The target was a Nudix hydrolase domain-containing protein from Bacteria candidate phyla.

Target sequence: MEHLLTIEEEDVDPGAKPVDPTGFGTREAARAIVLNKKGEVFLLNVSKCGYHKLPGGGVDEGEDISRALERELREEIGCQAEVTGEVGTIIEYRDQRRLKQTSYCYLAKQVGSEQTNALTEEEISEGFELVMAKNIAEAVNILEQDSPNNYEGRFIRLRDLHFLRTVQSSL

Starting nanobody, numbered sequentially along the chain: QVQLQESGGGLVQAGGSLRLSCAASGSISSNYYMGWYRQAPGKQREFVAISFGSSINLAGSVKGRFTISRDNAKNTVYLQMNSLEPEDTAVYYCNVYSDIADYWGQGTQVTVSA

The two are predicted to dock like this:
């Protein structure tokens, strides 16, 4: 899968002093740009943190990436999806967390009817909700207008915006 | 909402040991990170240790001396600090976070006398 971008602390905080990433913990995550039959894009609104994100999340211990993607899509958007392509990878160095995260992003289409998602109590309390963008261009505009108020949100916005723009450019 | 309570700090002579505890109240998902940071007088807060699942990461300056562990049934993370040095003197902060939440304790003072 093609490497698209590396996001560093300086990209979210221009005055940040670089930290040597040697010895950072590592996390892998699976994400998808999922289209329904109408070409609408599934997004998740993290309303209390001021940003939208692609569905997806971390790969659990002993879990492969395809299983993680299936689990996250069922949990967050309540449907199964068929992978139709690869978007690429983005690496994040979250210096405050001593974390190197690699996100593997796929292009996918919804399969079957929507089902009720299974958001955690924490996600519900943070205002986590499903949002449908009309198309890729609207999804890009939504994330461009976001103003994250937390550290992780600032990385997530840049990351997911780049994934969406990559797909938009190839259309 | 989650609140964190650190305990176990105090004064110890160089070469001694302390065990810090951080108990979380409220609901915490199984996918949260739990860890420790410290801040010495006049210095920036620095990373000490983090635990996620079976994975751990320790700052280079504490490897071989400190151990991190967690008890998920009690929502508690521990920092075992051995072979303490005066340079370990700091306020130690518990941190629990995910992509959507970031909780910090109020800190516990650790003082290592020569």
């Amino acid at each position: 899968m093609e490497h698209l971008l590396t996001i560093e602390e300086e990209d979210v905080d221009p005055g940040a002093k670089p930290v040597d990433p040697t010895g950072f913990g590592t996390r892998e995550a699976a994400r998808a740009i999922v289209l329904n039959k109408k070409g609408e894009v599934f997004l998740l609104n993290v309303s209390k943190c001021g940003y939208h994100k692609l569905p997806g999340g971390g790969v659990d211990e002993g879990e492969d990436i395809s299983r993680a993607l299936e689990r996250e899509l069922r949990e967050e958007i309540g449907c199964q999806a068929e992978v139709t392509g690869e978007v690429g990878t983005i690496i994040e160095y979250r210096d405050q967390r001593r974390l190197k995260q690699t996100s593997y992003c796929y292009l996918a289409k919804q399969v079957g009817s929507e089902q009720t998602n299974a958001l955690t109590e924490e996600e519900i309390s943070e205002g986590f909700e499903l949002v449908m963008a009309k198309n890729i261009a609207e999804a890009v505009n939504i994330l461009e207008q976001d103003s994250p108020n937390n550290y992780e949100g600032r990385f997530i916005r840049l990351r997911d915006l780049h994934f969406l723009r990559t797909v938009q450019s190839s259309l | 909402q989650v609140q964190l309570q650190e305990s176990g700090g105090g004064l110890v002579q160089a070469g001694g040991s302390l065990r810090l505890s951080c108990a979380a109240s409220g609901s915490i998902s199984s996918n949260y990170y739990m860890g420790w940071y410290r801040q010495a007088p006049g210095k920036q807060r620095e990373f000490v240790a983090i635990s996620f699942g079976s994975s751990i990461n320790l700052a280079g300056s504490v490897k071989g001396r400190f151990t991190i562990s967690r008890d998920n049934a009690k929502n508690t993370v521990y920092l075992q600090m051995n072979s303490l040095e005066p340079e370990d003197t700091a306020v130690y902060y518990c941190n629990v976070y995910s992509d959507i939440a970031d909780y910090w304790g109020q800190g516990t003072q650790v003082t290592v006398s020569a």

All structures were computed, and the effects on binding are predictions that have not been tested by experiment.

## Trial 1: Y97->E/D99->Y

The CDR3 replacements Y97->E/D99->Y weakened predicted binding. Binder Y97 had packed against target R97, while binder D99 had formed salt bridges with target R27 and R94, a backbone hydrogen bond to Y51 and a contact with I156. The variant could not be placed reliably, possibly because it gave up both an aromatic contact and a well-paired charge.

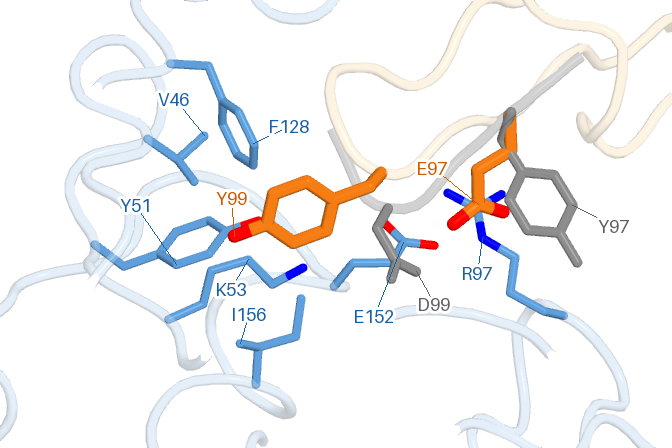
Y97->E/D99->Y overlaid on the parent pose near target Y51, R97 and I156, with old side chains gray, new ones orange and target residues blue. These views use one predicted model apiece and draw its polar contacts as dashes; the discussion ignores those that don't recur across predictions.

## Trial 2: Y33->R/N57->D

Y33->R/N57->D left predicted binding about the same. In CDR1, the new arginine packed against target R97 and hydrogen-bonded to its backbone. In CDR2, D57 traded a hydrogen bond to the target G23 backbone for a salt bridge with target R98. The pose shifted and binder S54, N95 and D99 lost hydrogen bonds, which may have offset the gains. The parent sequence was kept.

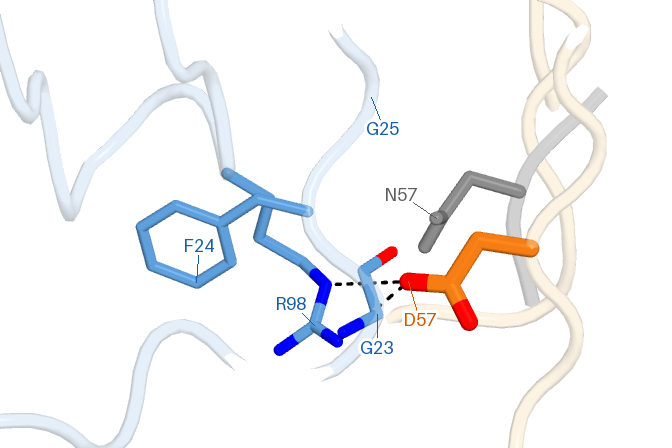
N57->D with target G23, F24, G25 and R98.

## Trial 3: N57->G/S98->G

With N57->G/S98->G, the design ranked worse. Binder N57 had hydrogen-bonded to the target G23 backbone, whereas S98 in CDR3 had only grazed target E122 and E152. No dependable pose emerged. Losing the asparagine side chain or loosening the loops with glycine could have been responsible.

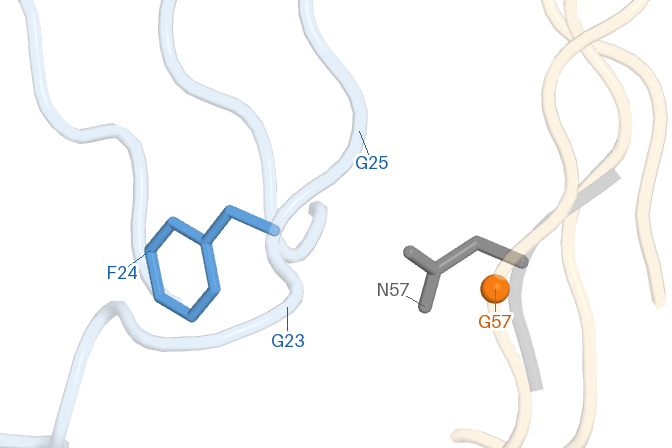
N57->G with target G23, F24 and G25.

## Trial 4: D99->P

The single replacement D99->P was predicted to diminish binding, and the binder's placement became uncertain. Proline has no charge to pair with target R27 and R94. It also lacks a backbone NH and restricts loop geometry, so it may have disrupted the backbone hydrogen bond to target Y51 as well.

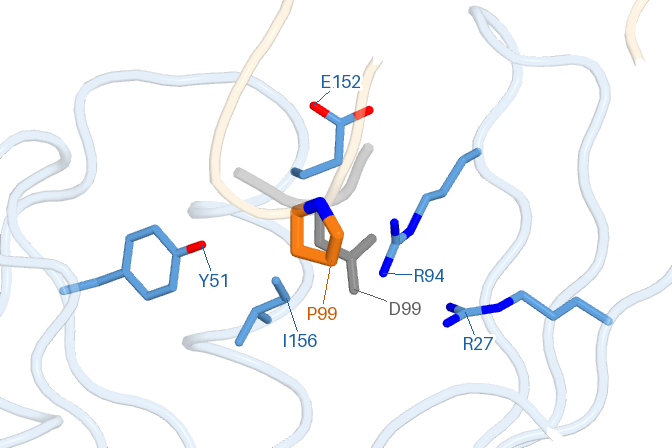
D99->P with target R27, Y51, R94 and I156.

## Trial 5: S54->R/Y97->D

Predicted binding was weaker with S54->R/Y97->D. Binder S54 in CDR2 had hydrogen-bonded to target E61, and binder Y97 had lain against target R97. Both new residues were opposite in charge to those partners, yet no reliable complex was obtained. As in trial 1, an acid may have been a poor substitute for the ring at binder position 97.

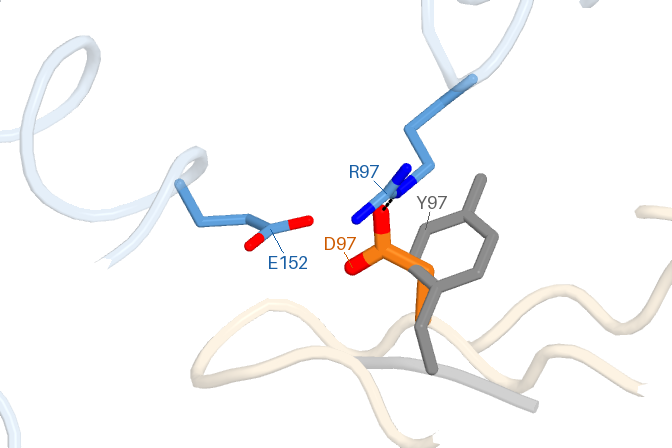
Y97->D with target R97 and E152.

## Trial 6: Y33->W/F52->N

Y33->W/F52->N improved the modelled interface and became the parent sequence. Binder Y33 had only brushed target R27 and L99, whereas the larger tryptophan packed against target G25 and L99. In CDR2, F52 had made no stable contact, and N52 lightly touched target G25 and T26.

The pose shifted, adding hydrogen bonds from binder S29 to target E122 and from binder Y97 to target R94, while those to target E61 and Y51 were lost. Better nonpolar packing by the indole was a plausible explanation, although neither replacement was tried alone.

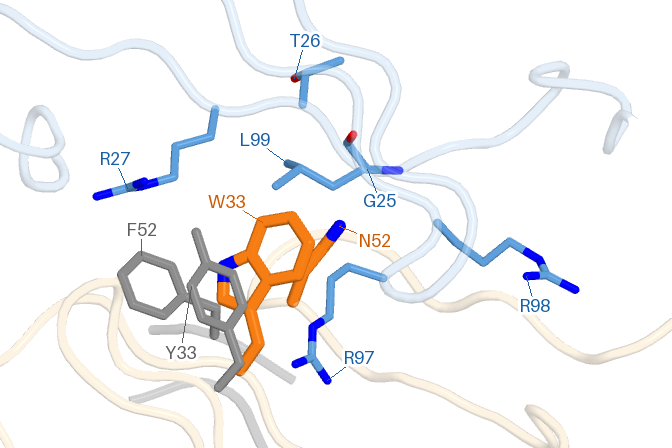
Y33->W/F52->N with target G25, T26, R27 and L99.

## Trial 7: Y97->R/Y103->G

The CDR3 pair Y97->R/Y103->G ranked far worse. Binder Y97 had hydrogen-bonded to target R94 and packed against E152, while binder Y103 had packed against and hydrogen-bonded to target E122. The variant had no trustworthy pose. Removing both rings probably cost packing, and the added positive charge may have been repelled by target R94 and R97.

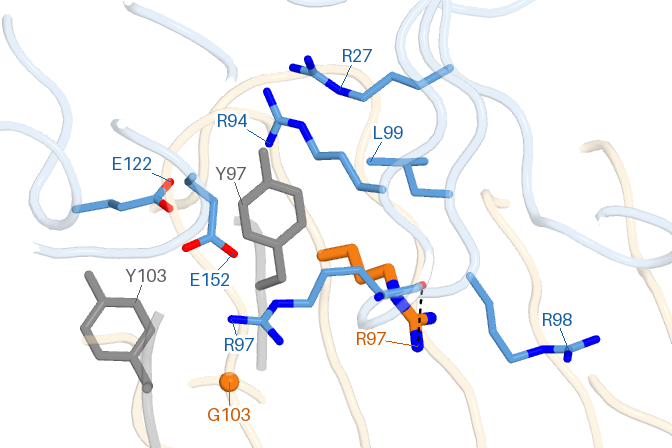
Y97->R/Y103->G with target R94, R97, E122 and E152.

## Trial 8: Y97->F

Y97->F was predicted to boost binding greatly and was carried forward. Removing the hydroxyl gave up the hydrogen bond to target R94, but the ring now packed against target R97 as well as E152. In the shifted pose, binder framework residue F47 also met target R97, binder N57 hydrogen-bonded to that arginine's backbone instead of that of G23, and binder Y32 packed against target E122. The plain phenyl ring apparently allowed a better fit around target R97, outweighing the lost hydrogen bonds.

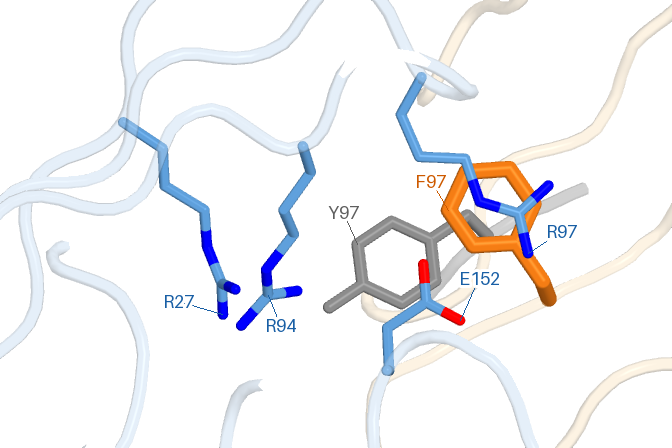
Y97->F with target R94, R97 and E152.

## Trial 9: Y32->W/F97->Y

Under Y32->W/F97->Y, the modelled interface deteriorated sharply. In CDR1, W32 failed to keep the tyrosine's contact with target E122. The restored binder Y97 packed against target R97, L99 and E152, but the pose moved, separating binder F47 from target R97 and binder S29 from target E122. Trial 8 suggested that the returning hydroxyl was costly, though W32 may have contributed.

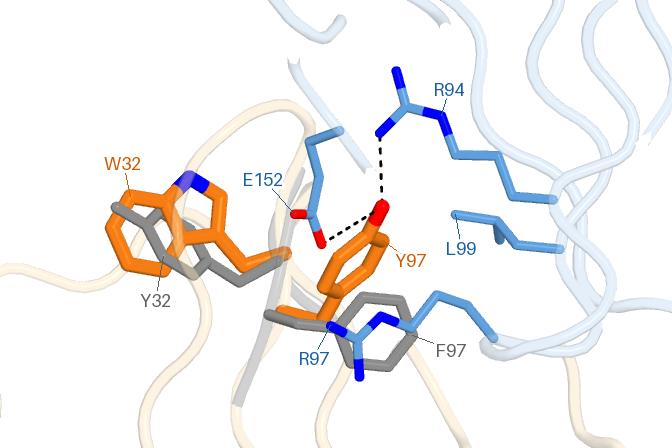
Y32->W/F97->Y with target R94, R97, L99 and E152, the old binder overlaid on the new pose.

## Trial 10: I28->R

The variant carrying I28->R in CDR1 was predicted to bind more weakly. The isoleucine had only skimmed target E122, and arginine found no lasting partner despite that nearby acid. The pose shifted, and binder S29 lost its hydrogen bonds to target E122 while binder F47 left target R97. The effect was probably indirect, perhaps through the shape of CDR1.

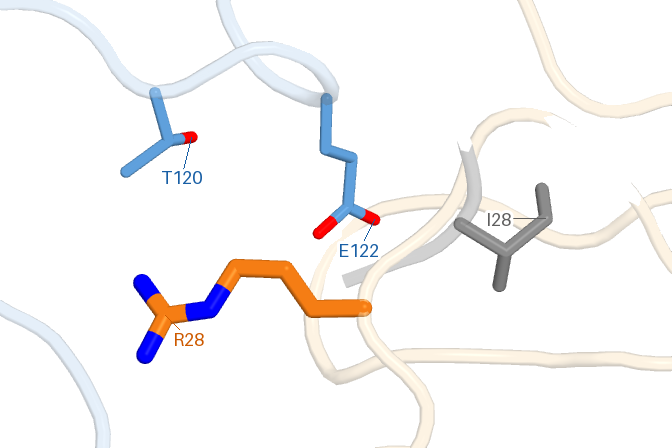
I28->R with target T120 and E122.

## Trial 11: Y32->I/I100->L

Y32->I/I100->L weakened predicted binding. Binder I32 lost the packing that tyrosine had made with target E122. In CDR3, L100 retained the isoleucine's contacts with target V46, E123 and F128 but not E126, and binder Y103 also stopped packing against E126. Thinner coverage of these target glutamates may have explained the decline.

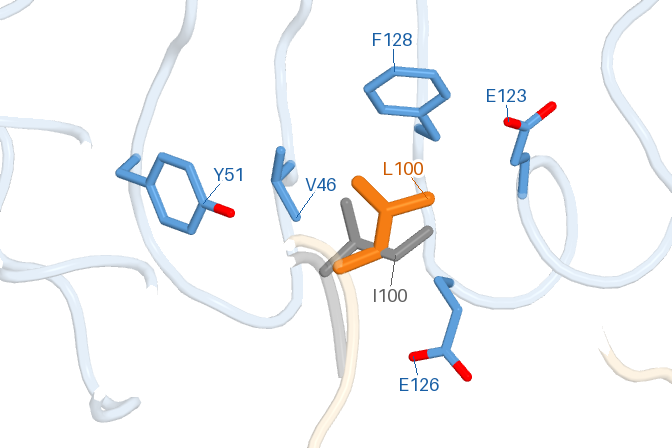
I100->L with target V46, E123, E126 and F128.

## Trial 12: F97->R/D102->H

Predicted binding was much weaker with F97->R/D102->H. Binder F97 had packed against target R97, and D102 in CDR3 had formed a salt bridge with the same arginine, despite lying near the like charge of target E152. No credible pose was found. Replacing both partners of target R97, one with a positive residue, probably outweighed any relief of that repulsion.

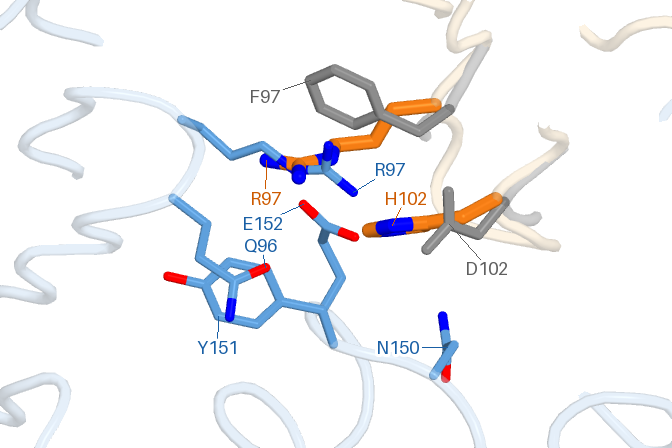
F97->R/D102->H overlaid on the parent pose near target Q96, R97 and E152.

## Trial 13: Y32->L/N95->D

Y32->L/N95->D ranked far below the parent sequence. Binder L32 lost contact with target E122, while D95 in CDR3 turned a hydrogen bond with target R97 into a salt bridge. However, the pose shifted, and binder Y37, F47 and N57 lost their contacts with that arginine. The new charge pair apparently did not make up for these losses, which could not be assigned to either replacement.

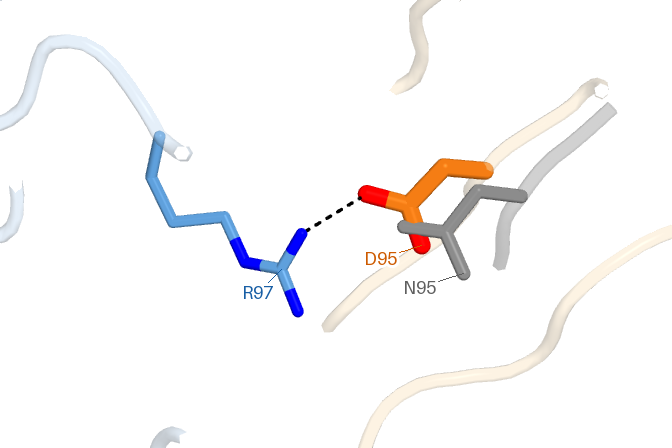
N95->D with target R97.

## Trial 14: I28->M/Y103->L

A large deterioration of the modelled interface followed I28->M/Y103->L. Binder M28 was peripheral, as the isoleucine had been, and only grazed target T120. Binder Y103 had packed against and hydrogen-bonded to target E126, but leucine, shorter and without a hydroxyl, made no stable contact. This loss may have encouraged the accompanying shift, which again took binder F47 and N57 off target R97.

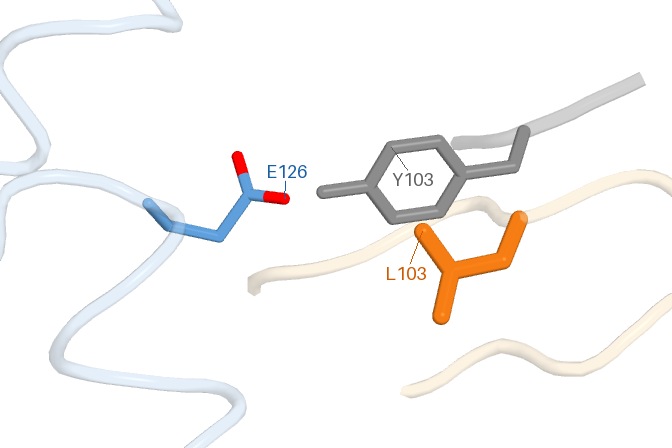
Y103->L with target E126.

## Trial 15: S98->N/I100->T

S98->N/I100->T was predicted to diminish binding. Binder N98, like the serine, touched the target only lightly. Binder T100 hydrogen-bonded to target E126 and stayed against F128, but lost the packing with V46 and E123. Binder F47 and N57 also lost contact with target R97, and binder F97 with target E152. The added hydrogen bond seemed insufficient compensation.

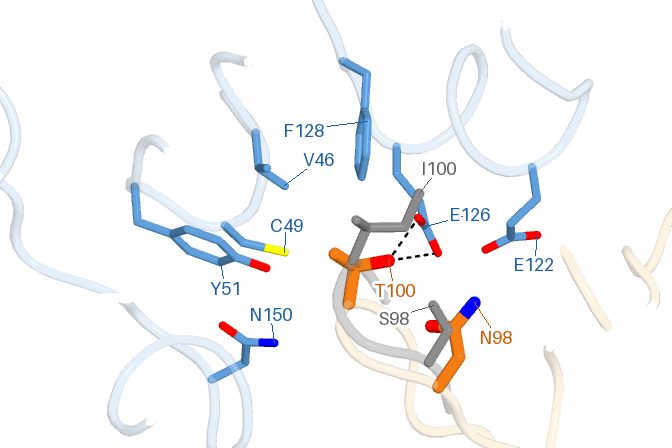
S98->N/I100->T with target V46, E122, E126 and F128.

## Trial 16: I100->T/A101->G

With I100->T/A101->G, the design was predicted to bind more tightly, and it became the parent sequence. Binder T100 packed against target V46, E126 and F128. Binder A101 had rested on target E126, whereas G101 only brushed target C49 and N150. Binder D99 gained a salt bridge with target K53, although binder S29 and Y32 lost their contacts with target E122.

Since T100 had also appeared in trial 15, its effect seemed to depend on its neighbors. Glycine may have let CDR3 settle more favorably, but it was not tried alone.

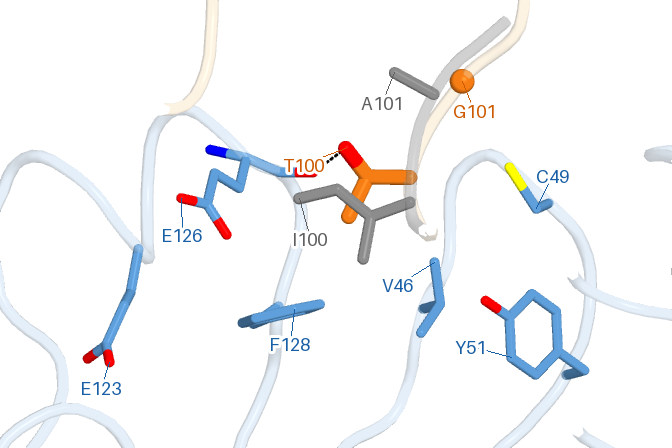
I100->T/A101->G with target V46, C49, E126 and F128.

## Trial 17: N31->D/G53->F

N31->D/G53->F made predicted binding much weaker. Neither original residue had held a stable contact. In CDR1, D31 formed a salt bridge with target R27 but approached the like charge of target E72, and F53 in CDR2 found no partner. The pose shifted, breaking the packing of binder F47 on target R97 and the hydrogen bonds from binder N57 to the target R97 and R98 backbone. Repulsion or an altered CDR2 shape could have been the cause.

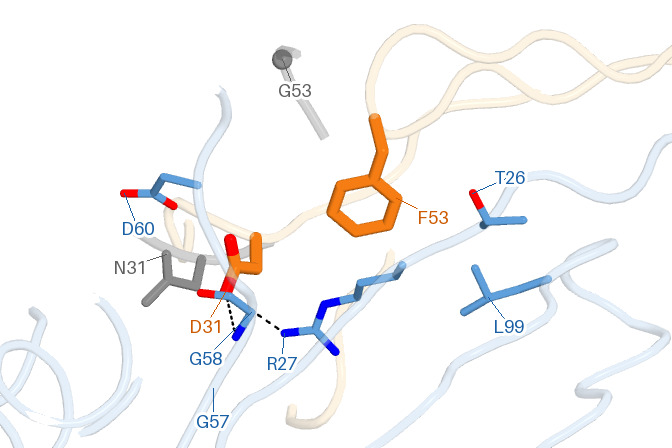
N31->D/G53->F with target T26, R27, G58 and D60.

## Trial 18: G53->F/D102->S

The design with G53->F/D102->S ranked far worse. Binder F53 again made no lasting contact, and S102 reduced the salt bridge with target R97 to a hydrogen bond. The pose moved, with the same binder F47 and N57 losses as in trial 17. That recurrence suggested that CDR2 needed its glycine, although the lost charge may also have mattered.

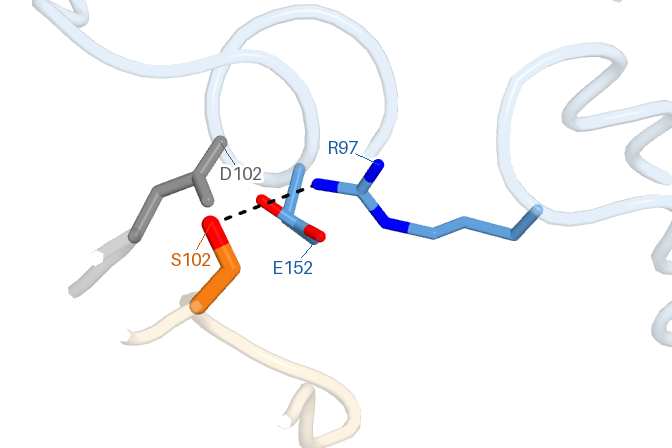
D102->S with target R97 and E152.

## Final design and target preferences

The best design came from trial 16 and ranked far better than the start, with a confidently modelled interface. It carried Y33->W/F52->N/Y97->F/I100->T/A101->G.

Final sequence: QVQLQESGGGLVQAGGSLRLSCAASGSISSNYWMGWYRQAPGKQREFVAISNGSSINLAGSVKGRFTISRDNAKNTVYLQMNSLEPEDTAVYYCNVFSDTGDYWGQGTQVTVSA

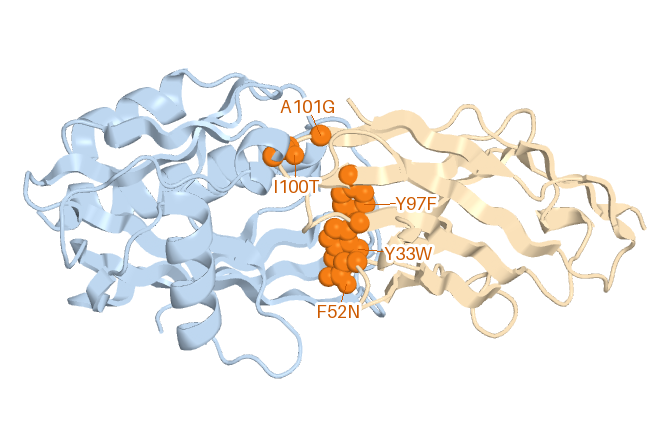
The final complex, with the target pale blue, the binder pale orange and side chains that differ from the start as orange spheres.

The predictions favored a binder that surrounded target R97 with complementary groups: nonpolar packing from F47, I50 and F97, hydrogen bonds from Y37 and N95, a salt bridge from D102, and hydrogen bonds from N57 to the adjoining target backbone. The clearest single preference was phenylalanine over tyrosine at binder position 97.

Elsewhere, the models favored aspartate at binder position 99, which finally paired with target K53 and made backbone hydrogen bonds to target Y51 and N150. They also favored tryptophan at 33 against target L99, introduced with N52, and the compact T100 against target V46, E126 and F128 when followed by G101.

The predictions argued against proline at binder position 99 and arginine at 28. Charged residues at 97, phenylalanine at 53 and the removal of Y32, Y103 or D102 also fared poorly, though only in paired replacements. No new salt bridge improved predicted binding when the binder's fit around target R97 was lost.